# Nanobody substitutions against a CsgH-like domain

A histidine flanked in sequence by nearby valines marks this site on a CsgH-like domain-containing protein from Devosiaceae. It belongs to a surface of strands that mixes hydrophobic side chains with acids and arginines. Every structure and binding outcome described here was computed, not measured.

Target: MNCDIVKVETPSSIELVGKVSSSEPAEGSYHFVIEKQGPSGRSDITQSGDFLIGAGDGEEEVGRVTLDMDPSAFYVAHLVIEWNGGEIDCRYDSRN

Starting nanobody: EVQLVESGGGLVQAGGSLRLSCVASGITLDGGLMAWYRQPPGNERDWVATISGAIPIYADSVKGRFTVSRDNAKNTLYLQMNSLEPEDTATYYCWDPFSNIWGQGTLVTVSS

Folding the sequences together gives this model.
Amino acid sequence: MNCDIVKVETPSSIELVGKVSSSEPAEGSYHFVIEKQGPSGRSDITQSGDFLIGAGDGEEEVGRVTLDMDPSAFYVAHLVIEWNGGEIDCRYDSRN
Amino acid sequence: EVQLVESGGGLVQAGGSLRLSCVASGITLDGGLMAWYRQPPGNERDWVATISGAIPIYADSVKGRFTVSRDNAKNTLYLQMNSLEPEDTATYYCWDPFSNIWGQGTLVTVSS
Repeated sequence: MNCDIVKVETPSSIELVGKVSSSEPAEGSYHFVIEKQGPSGRSDITQSGDFLIGAGDGEEEVGRVTLDMDPSAFYVAHLVIEWNGGEIDCRYDSRN
Repeated sequence: EVQLVESGGGLVQAGGSLRLSCVASGITLDGGLMAWYRQPPGNERDWVATISGAIPIYADSVKGRFTVSRDNAKNTLYLQMNSLEPEDTATYYCWDPFSNIWGQGTLVTVSS
């Protein structure tokens, strides 16, 4: 079981996309938390839900957040994946 | 400079309780995302709990026994640990992802 957070960028927006992958069938839950820091302070967005990776193995999208392009802000994110085999987490920092 | 300092660890018998504190300096814990992790002896660091605003989430292994909270007036994040088990033995760390700062850790030992 692996997770990742990827950035998808356009001229006017960015998207942070959470992903989970497994070589075996799996189902579980996810929590995706994004925090924006800007001149006016902090704000956050939380997405949660369930996922299923079927017998064909592969990768599943587990969260997607679209953010306006703001050059004065930066973003951190935390994705937690839980299933009957355990838990994993992965992190994102836009300053890297 | 941003610093996080954990305290409240110690030796406790199984079934007991401890309250950990994480005091922040150099930043204000203004409802932002914070997390607790733990590292059992000889193992990798594991996620324990996350709080964002007033909404906590917990690892399944601690759900119902641990409570995360914060006191913004004291700039402090708390972890209340009840019904402690020997497998809870670990060094506990707080993490502020916005500053990318970890505390130095506080050791919790749970004896059977």

Numbering runs sequentially along each chain rather than by an antibody scheme. In the starting model, that histidine, the target's H78, hydrogen-bonded to the binder's Y37 and T50 and packed against its W47. Each round made substitutions in the working design, the best binder so far, and was compared with it.

## Round 1: N100H

N100H in CDR3 left predicted affinity about level. The asparagine had only grazed target R95, whereas histidine packed against and hydrogen-bonded to target D93. The new contact brought no evident benefit, and N100 stayed.

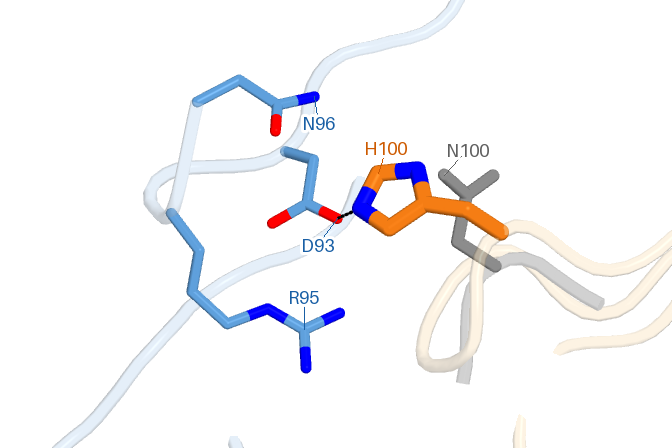
N100H near target D93, R95 and N96, with the old side chain gray, the new one orange and target residues blue. Here and below, any dashes link polar atoms that lie close in one sampled model; the text counts only contacts that most of the models share.

## Round 2: T28Y, G31K, L33N, W95Y

Together, T28Y, G31K, L33N and W95Y were predicted to weaken binding. The complex could not be modelled reliably. Previously, L33 in CDR1 had packed on target V33 and E35, and W95 in CDR3 on target R91, while T28 and G31 had made little contact. Losing nonpolar surface may have hurt, but no single substitution could be blamed. All were dropped.

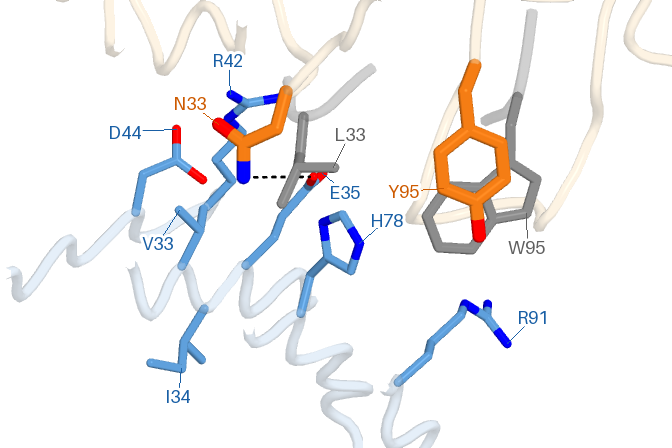
L33N and W95Y with target V33, E35, H78 and R91.

## Round 3: L33Q, T50I, S52K, S99G

The combination of L33Q, T50I, S52K and S99G was inferior by the score and was discarded. No dependable pose emerged. It made L33 polar and removed the CDR2 hydroxyls that had bonded to the target, T50 to H78 and S52 to D44. Any of these might have mattered; S99 had scarcely reached the target.

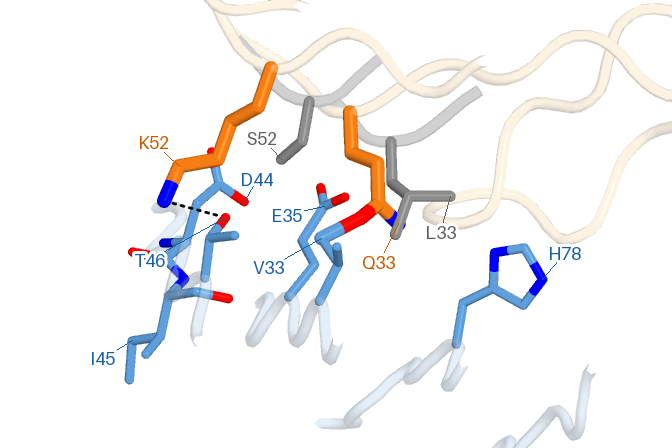
L33Q and S52K with target V33, E35, D44 and H78.

## Round 4: G53N

G53N in CDR2 made no appreciable difference to predicted binding. A glancing contact with target D44 became a backbone hydrogen bond, and binder F98 gained packing on target R95. The working design kept its glycine.

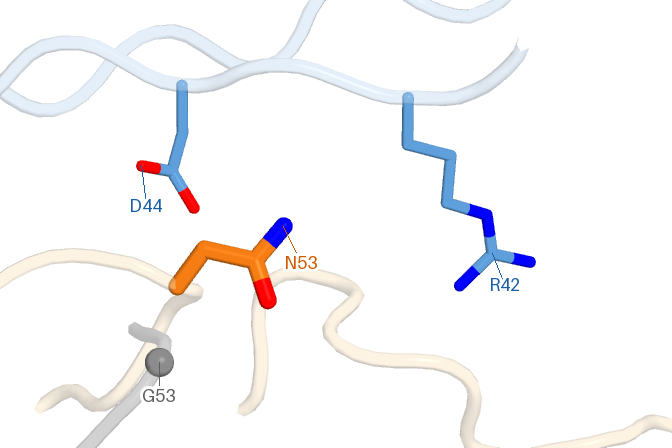
G53N beside target R42 and D44.

## Round 5: L33F, S52F, G53S, F98W

With L33F, S52F, G53S and F98W, predicted affinity was essentially unchanged. F33 extended the leucine's packing to target V76 and H78. F52 traded the bond to target D44 for packing on V33, D44 and T46, while S53 found no steady partner. W98 added hydrogen bonds to target E35 and Q37. This broader interface was no better as a whole and was not adopted.

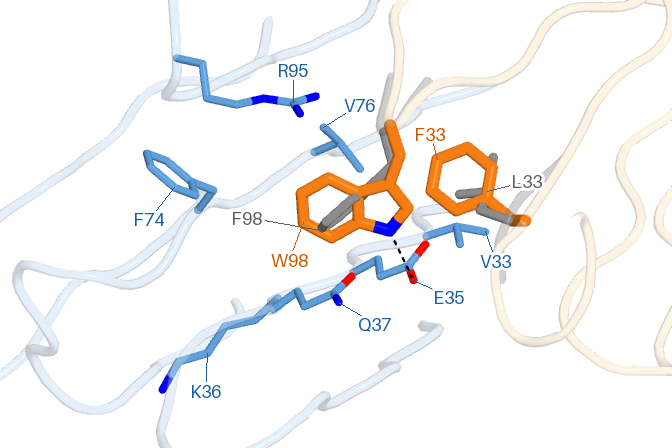
F98W and L33F with target V33, E35, Q37, F74 and V76.

## Round 6: F98I

F98I in CDR3 was predicted to strengthen binding and entered the working design. Isoleucine kept the packing on target Q37, F74 and V76 and the backbone bond to R95, but lost contact with E35. A compact, branched hydrophobe may have fitted the F74/V76 patch more comfortably than a ring.

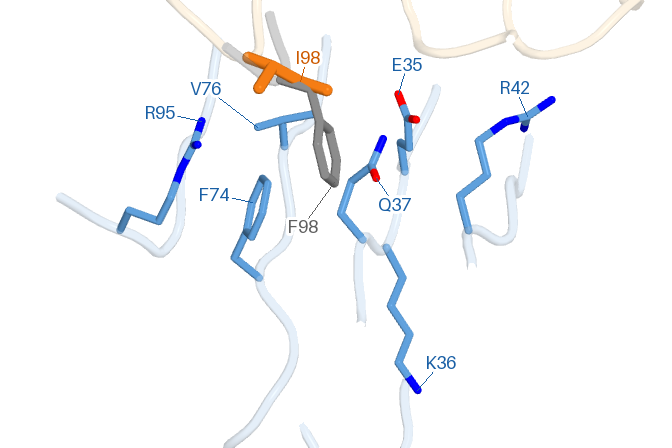
F98I with target E35, Q37, F74, V76 and R95.

## Round 7: S52R

Predicted affinity was lower with S52R. Serine had packed on and hydrogen-bonded to target D44; with arginine, the binder could not be placed with confidence. Although its charge complemented D44, the long, charged side chain may have been hard to accommodate. S52 remained.

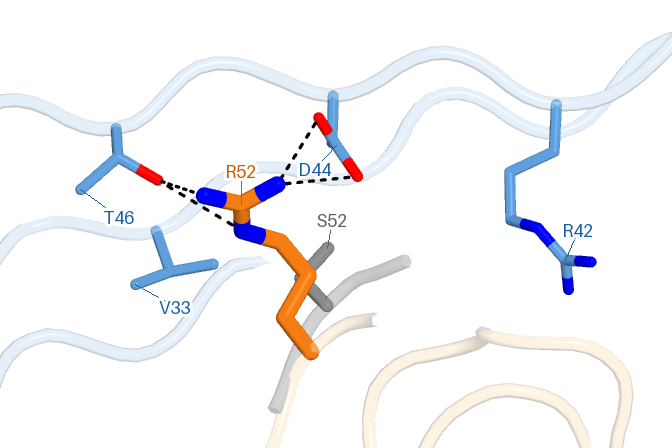
S52R near target V33, R42, D44 and T46.

## Round 8: I98E

I98E was inferior by the score and was rejected. The pose became uncertain. Glutamate put a charge where isoleucine had covered target F74 and V76, close to the acidic E35, so poor solvation and repulsion were both plausible costs.

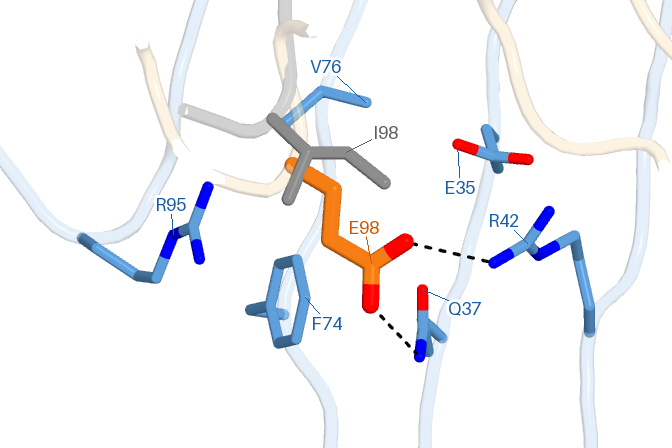
I98E with target E35, Q37, F74 and V76.

## Round 9: G53S

G53S alone raised predicted affinity sharply and was carried forward. Where glycine had only brushed target D44, serine bonded to it through both backbone and hydroxyl, and the bond from binder S52 disappeared. CDR3 contacts also shifted: P97 gained a backbone bond to target R91, N100 packed on R91, and I98 exchanged target Q37 for E35. The gain may have reflected this wider reseating, since S53 had made no steady contact among the substitutions of round 5.

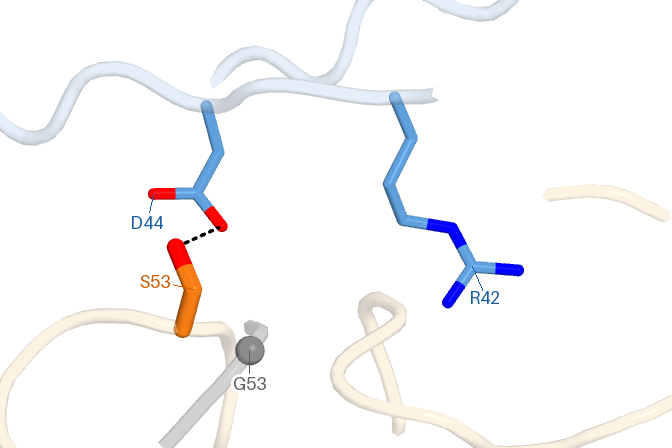
G53S with target R42 and D44.

## Round 10: G31Q

G31Q in CDR1 was predicted to weaken binding and was set aside. Glycine had lightly touched target R42 and D44; glutamine only skimmed R42. Meanwhile, binder D30 lost its backbone bond to R42, and W47 its packing on target E82. In this background, glutamine seemed to disturb contacts without replacing them.

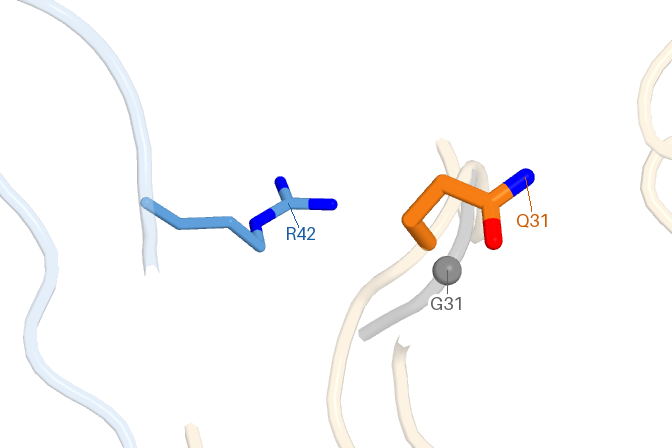
G31Q next to target R42.

## Round 11: P97V

P97V in CDR3 was superior by the score and joined the working design. Valine kept the backbone bond to target R91 and added packing against it. Arginine's aliphatic stem can partner a small hydrophobe, which may explain the gain.

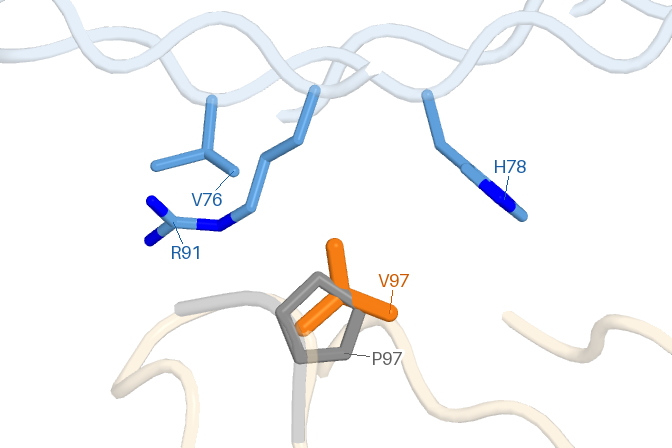
P97V with target V76, H78 and R91.

## Round 12: G31Q, G32R, S53G, N100D

Predicted affinity was higher with G31Q, G32R, S53G and N100D, and all were kept. D100 added a salt bridge to the existing packing on target R91. Q31 now packed on target R42 and made a backbone bond to it, while R32 lay loosely near target E35 and Q37. Restoring G53 gave up the bonds to target D44.

The salt bridge was a plausible contributor but was not tested alone. The set succeeded despite including the previously unfavorable G31Q and undoing G53S, suggesting that their effects depended on the surrounding sequence.

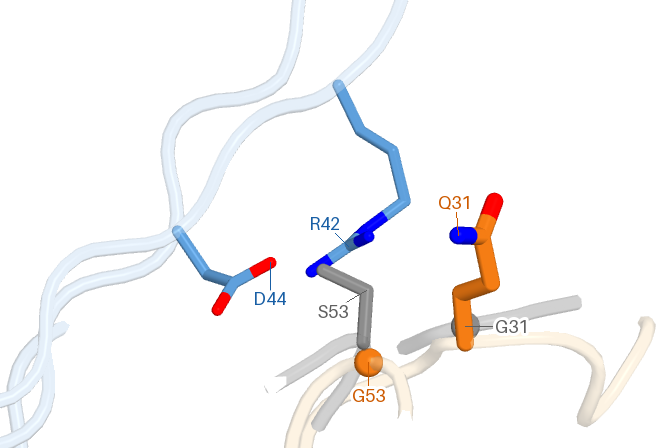
G31Q and S53G with target R42 and D44.

## Round 13: R32Q, I57T, W95F, V97L

R32Q, I57T, W95F and V97L together were predicted to weaken binding greatly and were abandoned. F95 kept the tryptophan's packing on target R91 but lost H78, which L97 now touched. Binder Y37 also stopped packing on H78, and W47 on target E82. T57 still met target H31, and new bonds formed from Q32 to target Q37 and from S52 to target D44. Disturbed aromatic packing around H78 may have outweighed those bonds, though the cause was not isolated.

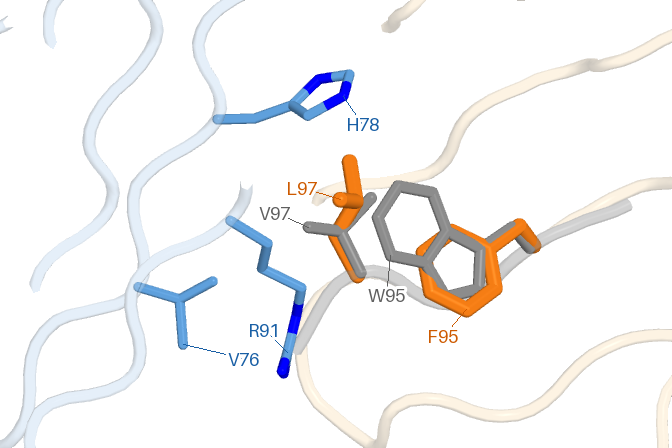
V97L and W95F with target V76, H78 and R91.

## Round 14: S99N

S99N in CDR3 had a neutral effect on predicted binding. Serine had grazed target R91, and asparagine just as lightly touched R91 and R95. The working design was unchanged.

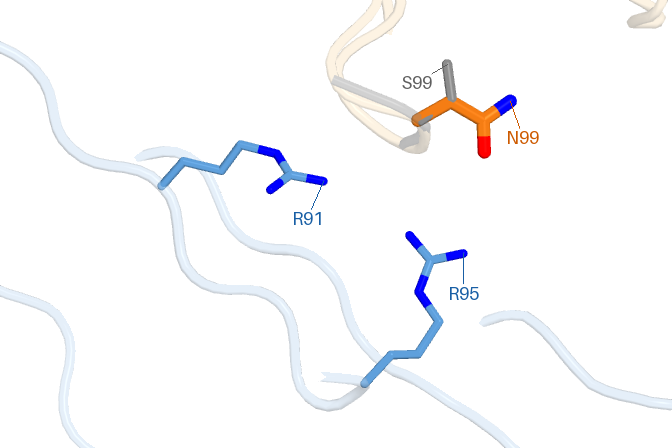
S99N near target R91 and R95.

## Round 15: S52R

In this background, S52R was far inferior by the score and was not retained. Arginine gave up serine's packing on target D44 and hydrogen-bonded to T46, forming no salt bridge with the acid. As in round 7, its charge appeared ill suited to this position.

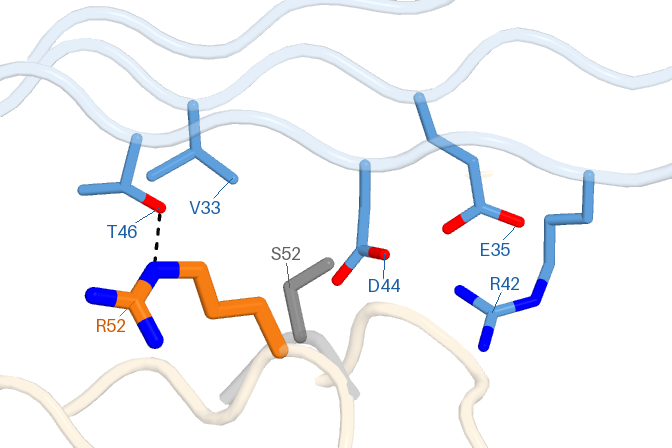
S52R with target V33, E35, D44 and T46.

## Round 16: S52I, I55D, P56E, S99N

S52I, I55D, P56E and S99N were jointly predicted to strengthen binding and were adopted. I52 extended the packing from target D44 to V33 and E35. Also in CDR2, D55 bonded to target T46 where isoleucine had had no steady partner, though it brought a like charge near D44. Position 56 still made no lasting contact, and N99 stayed peripheral. I52 and D55 were the likeliest contributors, but their shares could not be separated.

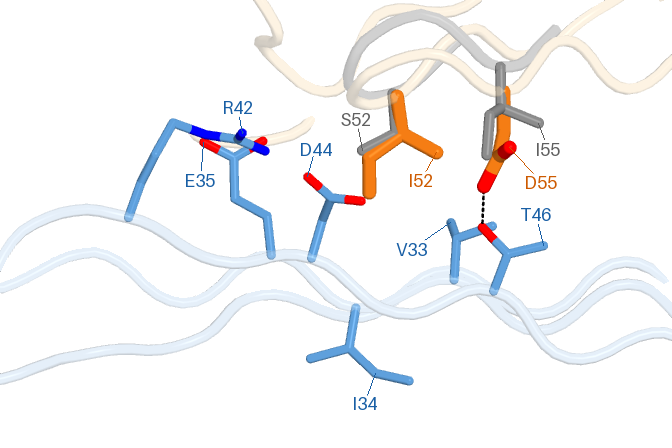
S52I and I55D with target V33, E35, D44 and T46.

## The resulting design

Round 16 gave the best design overall, with a confidently modelled interface and far higher predicted affinity than the start. It carried G31Q, G32R, S52I, I55D, P56E, P97V, F98I, S99N and N100D.

Final nanobody: EVQLVESGGGLVQAGGSLRLSCVASGITLDQRLMAWYRQPPGNERDWVATIIGADEIYADSVKGRFTVSRDNAKNTLYLQMNSLEPEDTATYYCWDVINDIWGQGTLVTVSS

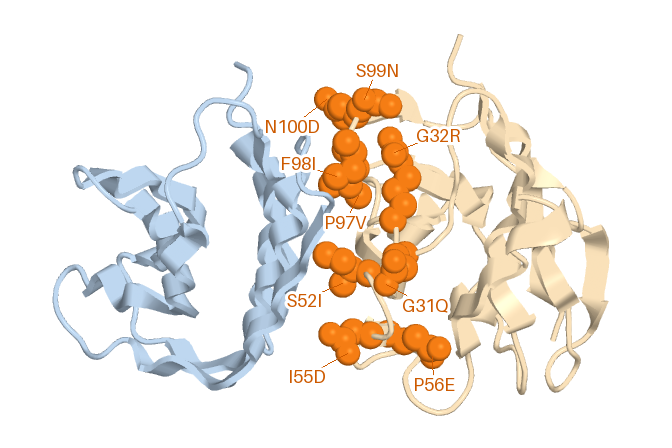
The final complex, with the target pale blue, the binder pale orange and side chains that differ from the start as orange spheres.

## What this target wants

The predictions favored compact hydrophobes in CDR3: isoleucine at binder position 98 over target F74 and V76, and valine at 97 by target R91. Binder Y37, W47 and W95 supplied aromatic packing across target H78, V80 and R91, and L33 covered target V33 and E35. These four were retained throughout, though never tested singly.

Within combinations, the models also favored isoleucine at binder position 52, glutamine at 31 against target R42, aspartate at 55 by target T46, and aspartate at 100 by R91. Serine at 53 helped through or alongside bonds to target D44 in one background but later proved dispensable.

The predictions argued against arginine at 52 and glutamate at 98, and less directly against a polar residue at 33 or disrupting the packing around H78. Extra bulk or hydrogen bonds alone did not reliably raise predicted affinity.